# Designing a minibinder for an immunity protein 45 domain

How can a small helical protein grip a surface that mixes aromatic rings, aliphatic side chains, charges and exposed backbone? Covering the nonpolar parts is generally favourable, but polar groups that lose their water need new partners. That is the problem posed by this site on an immunity protein 45 domain-containing protein from Gammaproteobacteria.

Target sequence: MTTLLECSNEVFSRGTVFRVRGSYPYEEVVDFMVFETLDEDRRFGLMVTTGYKAGLPLVWLPGESNAECLGLSREWVLANWGKWIYPDCEISQVLVIEGYKPGSHVG

Starting binder, 92 residues: MKKKKPISLEELQELALKAFKEVSPDIYEQILDSFGEVSEKIYELTKDSGDPFSFIDYLLIYFSRNYDFEQPALLKKVFRKFYEAVEEYQNQ

The two are predicted to dock like this:
Amino acid sequence: MTTLLECSNEVFSRGTVFRVRGSYPYEEVVDFMVFETLDEDRRFGLMVTTGYKAGLPLVWLPGESNAECLGLSREWVLANWGKWIYPDCEISQVLVIEGYKPGSHVG
Amino acid sequence: MKKKKPISLEELQELALKAFKEVSPDIYEQILDSFGEVSEKIYELTKDSGDPFSFIDYLLIYFSRNYDFEQPALLKKVFRKFYEAVEEYQNQ
Repeated sequence: MTTLLECSNEVFSRGTVFRVRGSYPYEEVVDFMVFETLDEDRRFGLMVTTGYKAGLPLVWLPGESNAECLGLSREWVLANWGKWIYPDCEISQVLVIEGYKPGSHVG
Repeated sequence: MKKKKPISLEELQELALKAFKEVSPDIYEQILDSFGEVSEKIYELTKDSGDPFSFIDYLLIYFSRNYDFEQPALLKKVFRKFYEAVEEYQNQ
């Protein structure tokens, strides 16, 4: 786990998690996970994965957010966090988790 | 536990439009023509939950998905104000 400002990732693949300080109506700590669609104009979005609102999409991001690899551009996220994602949390306070650990095998 | 005051579609619509207008006249004007039809459909899908906050969440999802706003993060402020208004209404 590292900060968004200091992480070495240039691309965030689907399943990457941004952990932030939430404001009402979110809990004090809330996670936004990168998800992928088949819509080229909105290929990536963020969904809430913690708390009472877990499972609800937060935002679908524009095509400009796409990296050259399949994923969300870190450079775009840094430049557009306040306009597109969640200005209630200062960008310096955002933590990056590469994903929840892959699940155990299911029987 | 204190019983919650029930809230009608018309009351939800009034509180939502007030929140849109207070936060962003631009967003308000963009959504106004479709708001009645959209909010009615979302109400029908969520009314059986007994939870007006489901209505709010799905309304936010709809506008986030289907509209191109100049400042999309302003929707979060709209919906915070809408949440606050519904909570206040129910605690009367």

All structures and outcomes here are computed predictions, untested by experiment. Each variant is made from and compared with the baseline, the best design so far. Target residues are always marked as such; all others are the binder's.

1. How would you characterise the effect of Arg65Lys on binding? Neutral: predicted binding is essentially unaltered, and the baseline stays. Arg65, in helix 3, rests against target Trp60, and lysine does the same. Both offer a run of methylene groups ending in a positive charge, which probably makes either an acceptable neighbour for the indole ring.

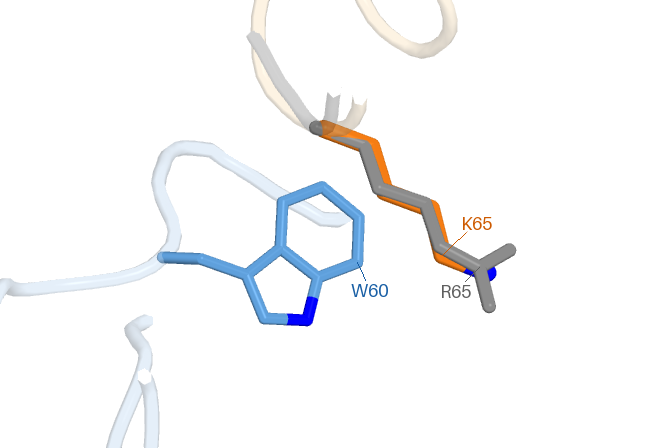
Arg65Lys beside target Trp60, with the old side chain gray, the new one orange and the target blue. Each close-up shows one of several predicted models, with close polar atoms joined by dashes; the text follows the consensus of the predictions, so the two can differ.

2. Is the combination of Lys5Arg, Ala73Gly and Asn91Glu harmful or helpful to the complex? Neither; it is predicted to be roughly neutral and is not kept. Positions 5 and 91 make no lasting target contact. In helix 4, Gly73 preserves the backbone hydrogen bond to target Lys83 but gives up alanine's packing against target Lys83, Trp84 and Pro87. New contacts, including a salt bridge from Lys77 to target Asp88, may compensate.

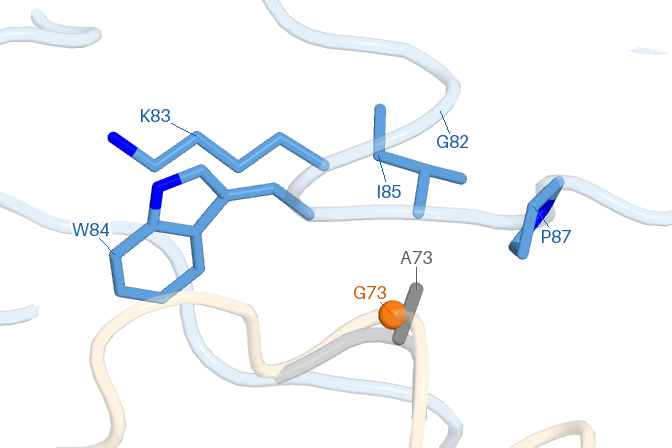
Ala73Gly with target Lys83, Trp84 and Pro87.

3. Do Lys41Glu, Ala73Gly and Glu84Lys make the binder stickier? No, it is predicted to be far less sticky, and they are dropped. In the baseline, Glu84 in helix 4 lies against target Tyr24, while Lys41 in helix 2 has no steady target partner. The variant cannot be placed reliably, so its contacts offer no explanation. Since Ala73Gly was tolerated in variant 2, suspicion leans toward the charge reversals.

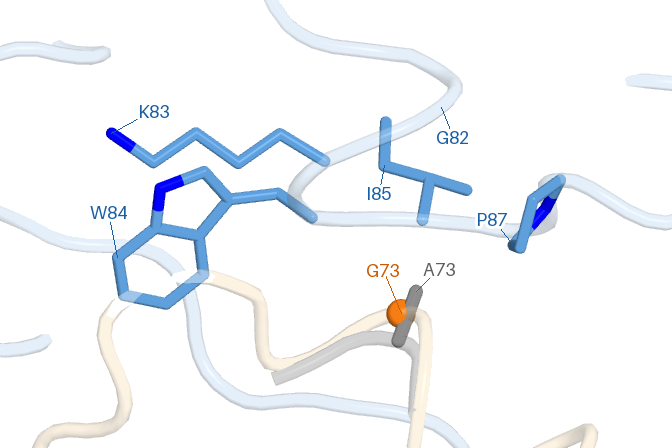
Ala73Gly near target Gly82 through Ile85 and Pro87.

4. Should Phe79Asp be considered a gain-of-binding variant? Yes, the predicted gain is large, and it becomes the baseline. Phe79, in helix 4, has no persistent contact with the target, whereas aspartate forms a salt bridge with target Lys53. Glu87 also settles against target Tyr24. Target Lys53 already pairs with Asp57, so the likely benefit is a further carboxylate beside that positive charge, in place of a ring that did not engage it.

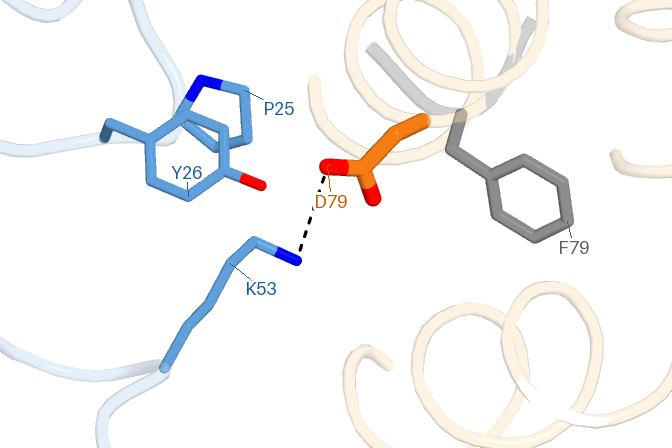
Phe79Asp with target Pro25, Tyr26 and Lys53.

5. What are Asp51Leu, Asp57Phe and Tyr83Ser likely to do to binding? They are predicted to diminish it greatly and are discarded. In the baseline, the loop residue Asp51 hydrogen-bonds to target Tyr52, and Asp57 in helix 3 pairs with target Lys53. Tyr83, in helix 4, hydrogen-bonds to that lysine and nestles among target Tyr24, Pro25 and Tyr52. No dependable complex emerges for the variant. Stripping this polar network is a plausible cause, though the mutations cannot be judged separately.

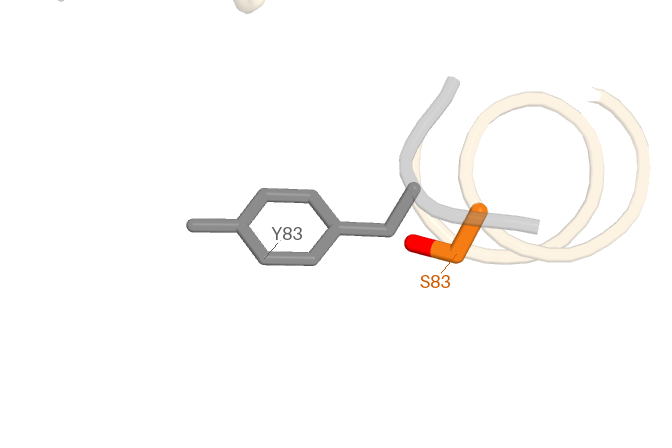
Tyr83Ser, with the baseline binder superimposed on the variant's pose.

6. What is the effect of Arg65Met, Glu70Phe and Glu84Asp on binding? Unfavourable: predicted binding suffers badly, and the baseline stands. Beforehand, Arg65 meets target Trp60, Glu84 meets target Tyr24, and the loop residue Glu70 just grazes target Lys83. The mutations remove charges and shorten an acidic side chain, but the resulting arrangement is too uncertain to show which change matters.

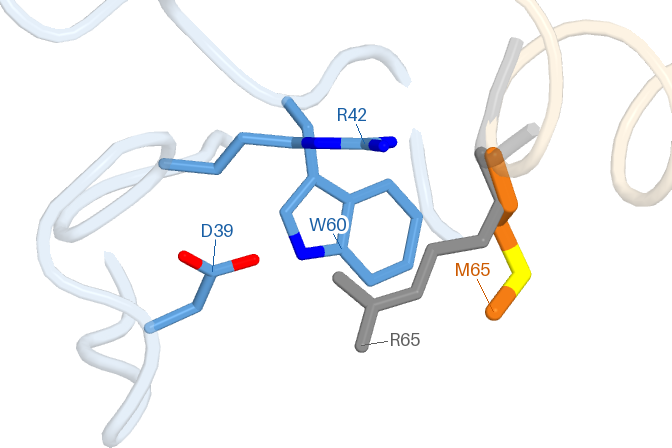
Arg65Met with target Asp39, Arg42 and Trp60.

7. Are Asp79Glu, Tyr83His and Glu87Lys harmful or helpful together? Very harmful, by prediction, so none is kept. Glu79 retains the salt bridge to target Lys53, and Lys87 still hydrogen-bonds to target Tyr24. His83 stays against target Tyr24 and Pro25 but loses target Tyr52 and Lys53, while Asp51 loses its hydrogen bond to target Tyr52. Histidine may be too short to span the patch that tyrosine covers, although the other mutations could contribute.

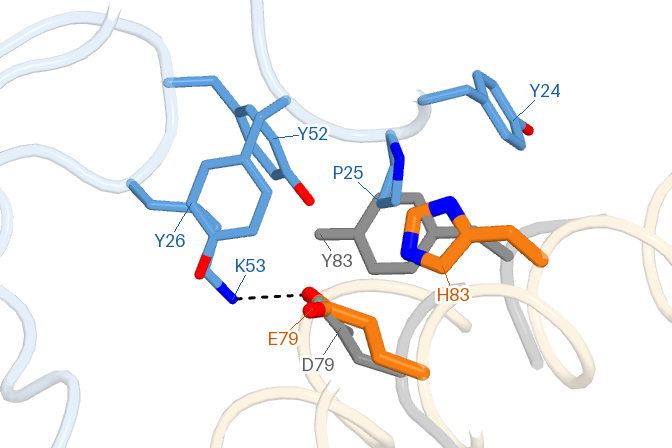
Tyr83His and Asp79Glu with target Tyr24, Pro25, Tyr52 and Lys53.

8. Do Arg80Ile, Tyr83Ile and Glu87Asp make the binder stickier? No, the modelled binder is far less sticky, and the baseline holds. Along helix 4, position 80 trades target Tyr24 for target Pro25, and Ile83 touches only that proline. Asp87 hydrogen-bonds to target Tyr24 without packing against it. Lys76 also loses its hydrogen bond to the backbone of target Leu58. Together, the shorter side chains seem to leave the target's tyrosines poorly covered.

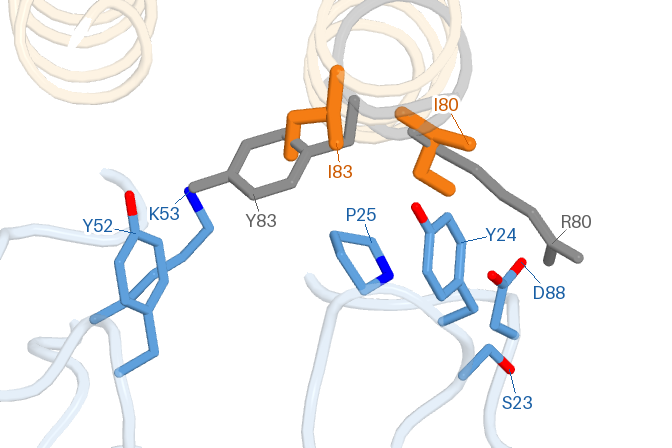
Tyr83Ile and Arg80Ile with target Tyr24, Pro25, Tyr52 and Lys53.

9. Does Ser64Ala count as a gain-of-binding variant? No, its predicted effect is neutral, and serine stays. Ser64, in helix 3, only brushes target Leu58 and Trp60, while alanine sits against that tryptophan. A methyl group suits an aromatic neighbour, but the added contact is presumably too small to matter.

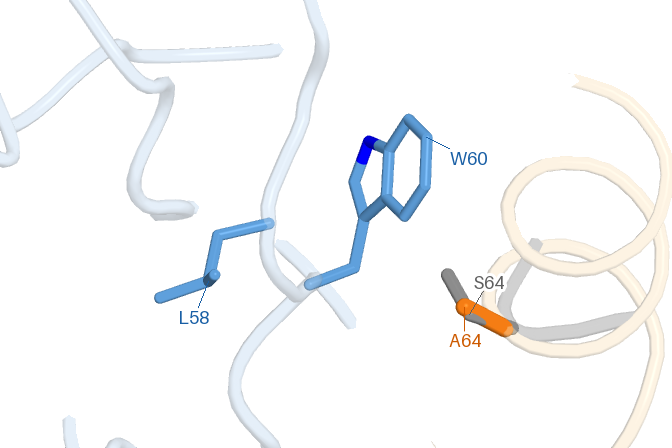
Ser64Ala with target Leu58 and Trp60.

10. What are Phe69Val, Tyr83Lys and Glu87Met likely to do to binding? A sharp decline is predicted, and they are set aside. Lys83 still lies against target Tyr24 and Pro25, and it hydrogen-bonds to target Tyr52. However, it puts a positive charge beside target Lys53, where tyrosine offered a hydrogen bond. Met87 gives up the hydrogen bond to target Tyr24, and loop position 69 loses its faint contact with target Trp84. Repulsion probably compounds these losses.

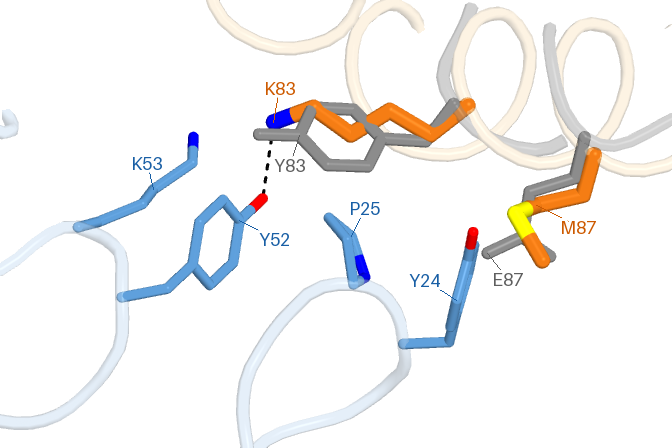
Tyr83Lys and Glu87Met with target Tyr24, Pro25, Tyr52 and Lys53.

11. How would you characterise Arg65Lys now that Asp79 is present? Neutral: computed binding is about the same, and the mutation is not adopted. Either side chain leans on target Trp60, suggesting again that this contact does not need arginine's guanidinium group.

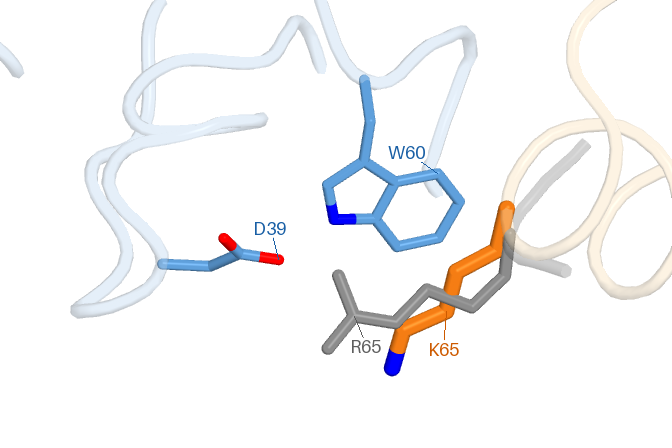
Arg65Lys with target Asp39 and Trp60.

12. Is Glu87Arg harmful or helpful to the complex? Neither; the prediction is roughly neutral, and glutamate remains. Arginine keeps a hydrogen bond to target Tyr24, though it no longer packs against the ring. A tyrosine hydroxyl can both donate and accept hydrogen bonds, which may explain why either charge is tolerated. This makes the positive charge at position 87 a less likely culprit in variant 7.

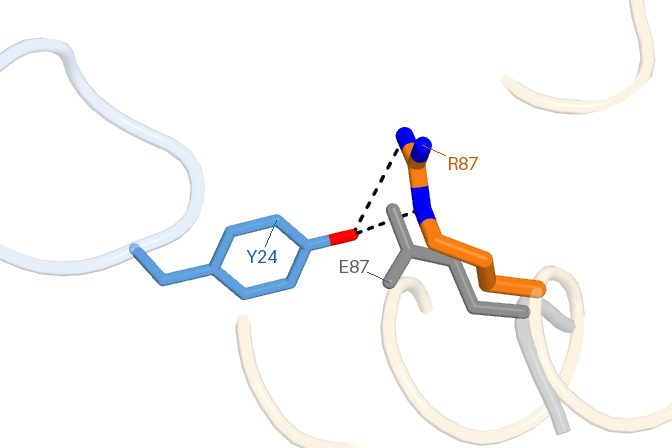
Glu87Arg beside target Tyr24.

13. Do Tyr58Leu, Ile61Val and Gln71Glu make the binder stickier? Yes, it is predicted to be stickier, and all three enter the baseline. In helix 3, Leu58 only skims target Leu56, where tyrosine packed. Val61 loses that leucine but keeps target Pro57 and Trp60. Loop position 71 stays against target Lys83, and Lys76 gains contact with target Tyr86. Glu71 may attract the target lysine, although no salt bridge appears. The contacts do not clearly explain the gain or assign it to one mutation.

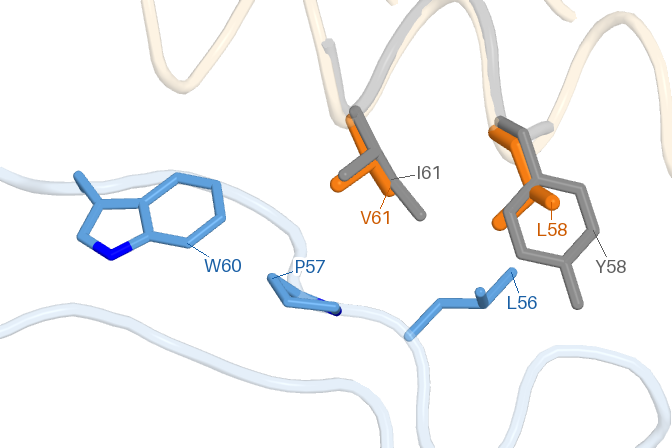
Ile61Val and Tyr58Leu with target Leu56, Pro57 and Trp60.

14. On this baseline, should Arg65Lys be considered a gain-of-binding variant? No, it is predicted to be neutral and is not kept. Arg65 now forms a salt bridge with target Asp39. Lysine loses this but stays against target Trp60. Target Arg42 exchanges its salt bridge with Asp68 for hydrogen bonds to the binder's backbone at positions 64 and 65, and the gains and losses appear to cancel.

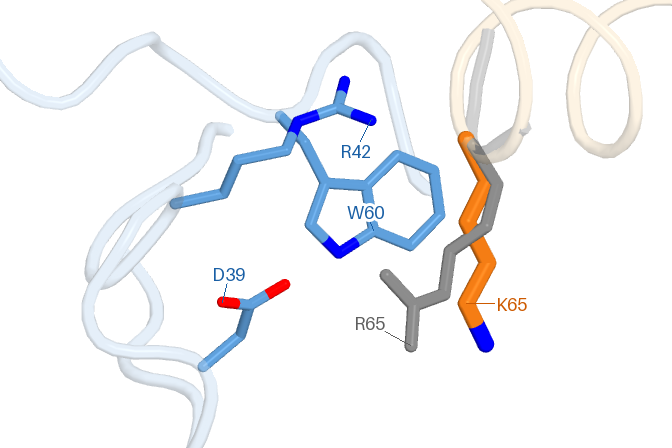
Arg65Lys among target Asp39, Arg42 and Trp60.

15. What are Ser64Lys, Asp68Ser and Glu71Tyr likely to do to binding? They are expected to diminish it, so the baseline is unchanged. Lys64 reaches target Leu58 and Trp60 and hydrogen-bonds to the leucine's backbone. In the loop, however, Ser68 loses the salt bridge to target Arg42, and Tyr71 meets target Lys83 without a complementary charge. That bridge was lost harmlessly in variant 14, so the overall shift toward positive charge near basic target residues is a more plausible cause.

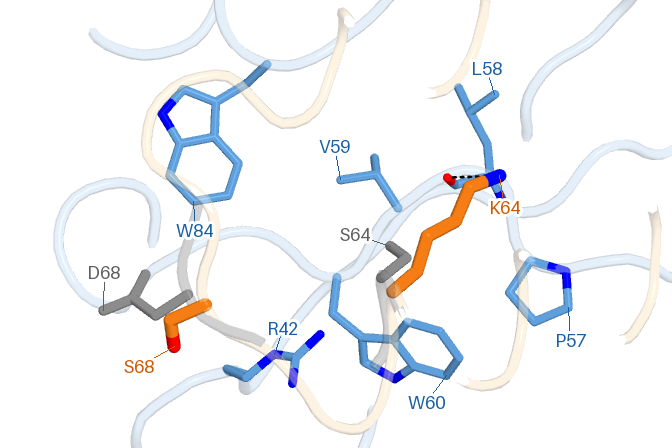
Ser64Lys and Asp68Ser with target Arg42, Leu58 and Trp60.

16. What is the effect of Arg80Ile alone? Unfavourable: predicted binding suffers, and arginine stays. Arg80 lies across target Tyr24 and Pro25, whereas isoleucine here reaches only the tyrosine. In variant 8 it reached only the proline. A long, flexible side chain seems to fit this surface better than a short, branched one, and the lost charge may matter too.

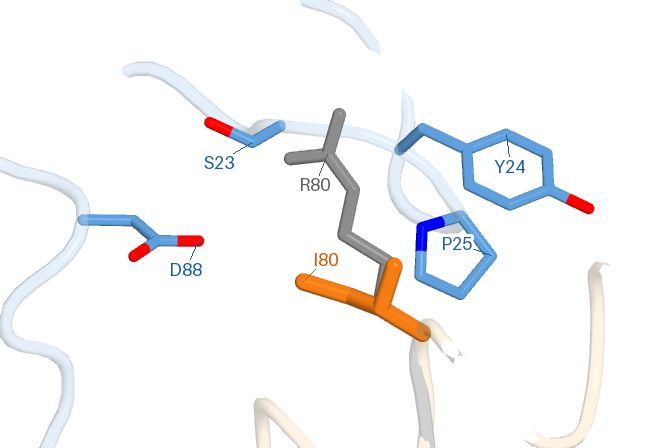
Arg80Ile with target Ser23, Tyr24, Pro25 and Asp88.

17. Are Ala16Gly, Arg65Lys and Lys76Arg harmful or helpful together? Helpful, by prediction, and this variant becomes the baseline. In helix 4, Arg76 keeps lysine's packing against target Leu58 and Tyr86 and adds hydrogen bonds to the backbone of target Leu58, Trp84 and Ile85. Its broad guanidinium group is well suited to donating to several carbonyls at once. Position 16, in helix 1, makes no steady target contact, and Lys65 behaves much as in the neutral variant 14. Lys76Arg is therefore the likeliest contributor, though it is not tested alone.

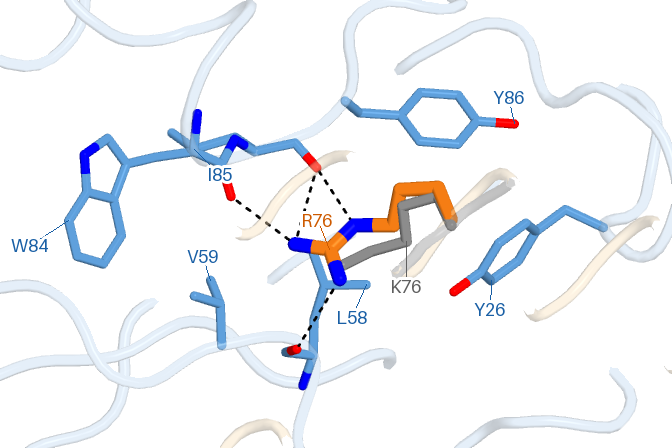
Lys76Arg with target Leu58, Trp84, Ile85 and Tyr86.

18. Do Asp51Tyr, Glu71Trp and Tyr83Leu make the binder stickier? No, it is predicted to be less sticky, and they are dropped. Position 51 loses its hydrogen bond to target Tyr52. Trp71 still touches target Lys83 but carries no charge. Leu83 covers target Tyr24 and Pro25 yet loses target Lys53, having no hydroxyl to offer it. Nonpolar bulk appears to be a poor substitute for this set of polar groups.

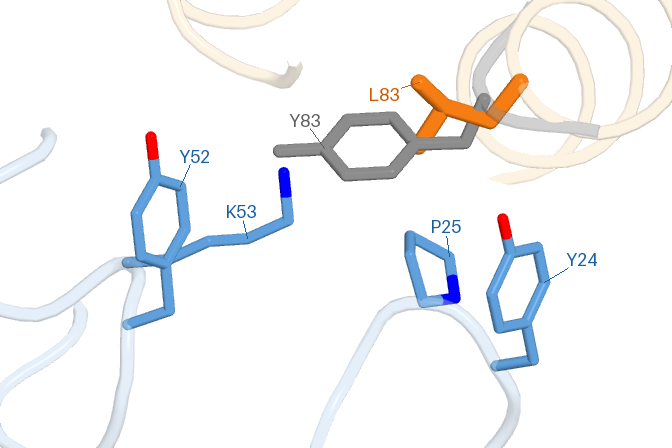
Tyr83Leu with target Tyr24, Pro25, Tyr52 and Lys53.

19. Do Asp57Leu, Ala73Leu and Asp79Asn amount to a gain-of-binding variant? No, a large loss of binding is predicted, and the baseline stands. The mutations remove both carboxylates that pair with target Lys53 and enlarge the alanine that sits against target Lys83, Trp84 and Pro87. Lost charge pairing and crowding are both reasonable explanations, but without a trustworthy model of the complex neither can be confirmed.

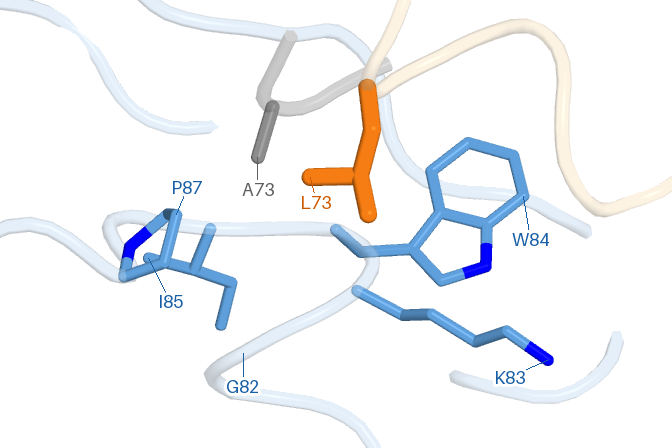
Ala73Leu with target Lys83, Trp84 and Pro87.

The best design overall is variant 17, which is predicted to bind far better than the start and has a confidently modelled interface. It carries Ala16Gly, Tyr58Leu, Ile61Val, Arg65Lys, Gln71Glu, Lys76Arg and Phe79Asp.

Final sequence: MKKKKPISLEELQELGLKAFKEVSPDIYEQILDSFGEVSEKIYELTKDSGDPFSFIDLLLVYFSKNYDFEEPALLRKVDRKFYEAVEEYQNQ

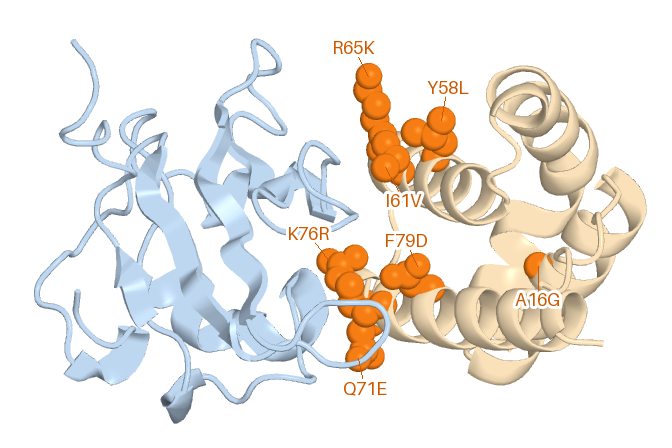
The final complex, with the target pale blue, the binder pale orange and side chains that differ from the start as orange spheres.

What does this target want from a binder? Helices 3 and 4 carry most of the interface, and the predictions most clearly favour negative charge around target Lys53, supplied by Asp57 and Asp79. They also favour tyrosine at position 83, which hydrogen-bonds to that lysine while covering target Tyr24 and Pro25. Every variant replacing it fares worse, although always alongside other mutations. Nearby, arginine is preferred to isoleucine at position 80, Glu84 rests against target Tyr24, and Asp51 hydrogen-bonds to target Tyr52. Position 87 accepts glutamate or arginine as a hydrogen-bond partner.

Across the rest of the site, the favoured design has arginine at 76 to engage the target's backbone, a small residue at 73 where the two backbones meet, and glutamate at 71 beside target Lys83. Target Trp60 is covered by an aliphatic side chain at 61 and either lysine or arginine at 65, while serine and alanine both serve at 64.

The predictions argue against removing the acids around target Lys53, placing a positive charge beside it, or shortening the side chains over target Tyr24 and Pro25. Bulk at 73, substitutions at 84 and a more positive stretch from 64 to 71 are also suspect. Apart from Arg80Ile, these cautions rest on variants with several mutations at once.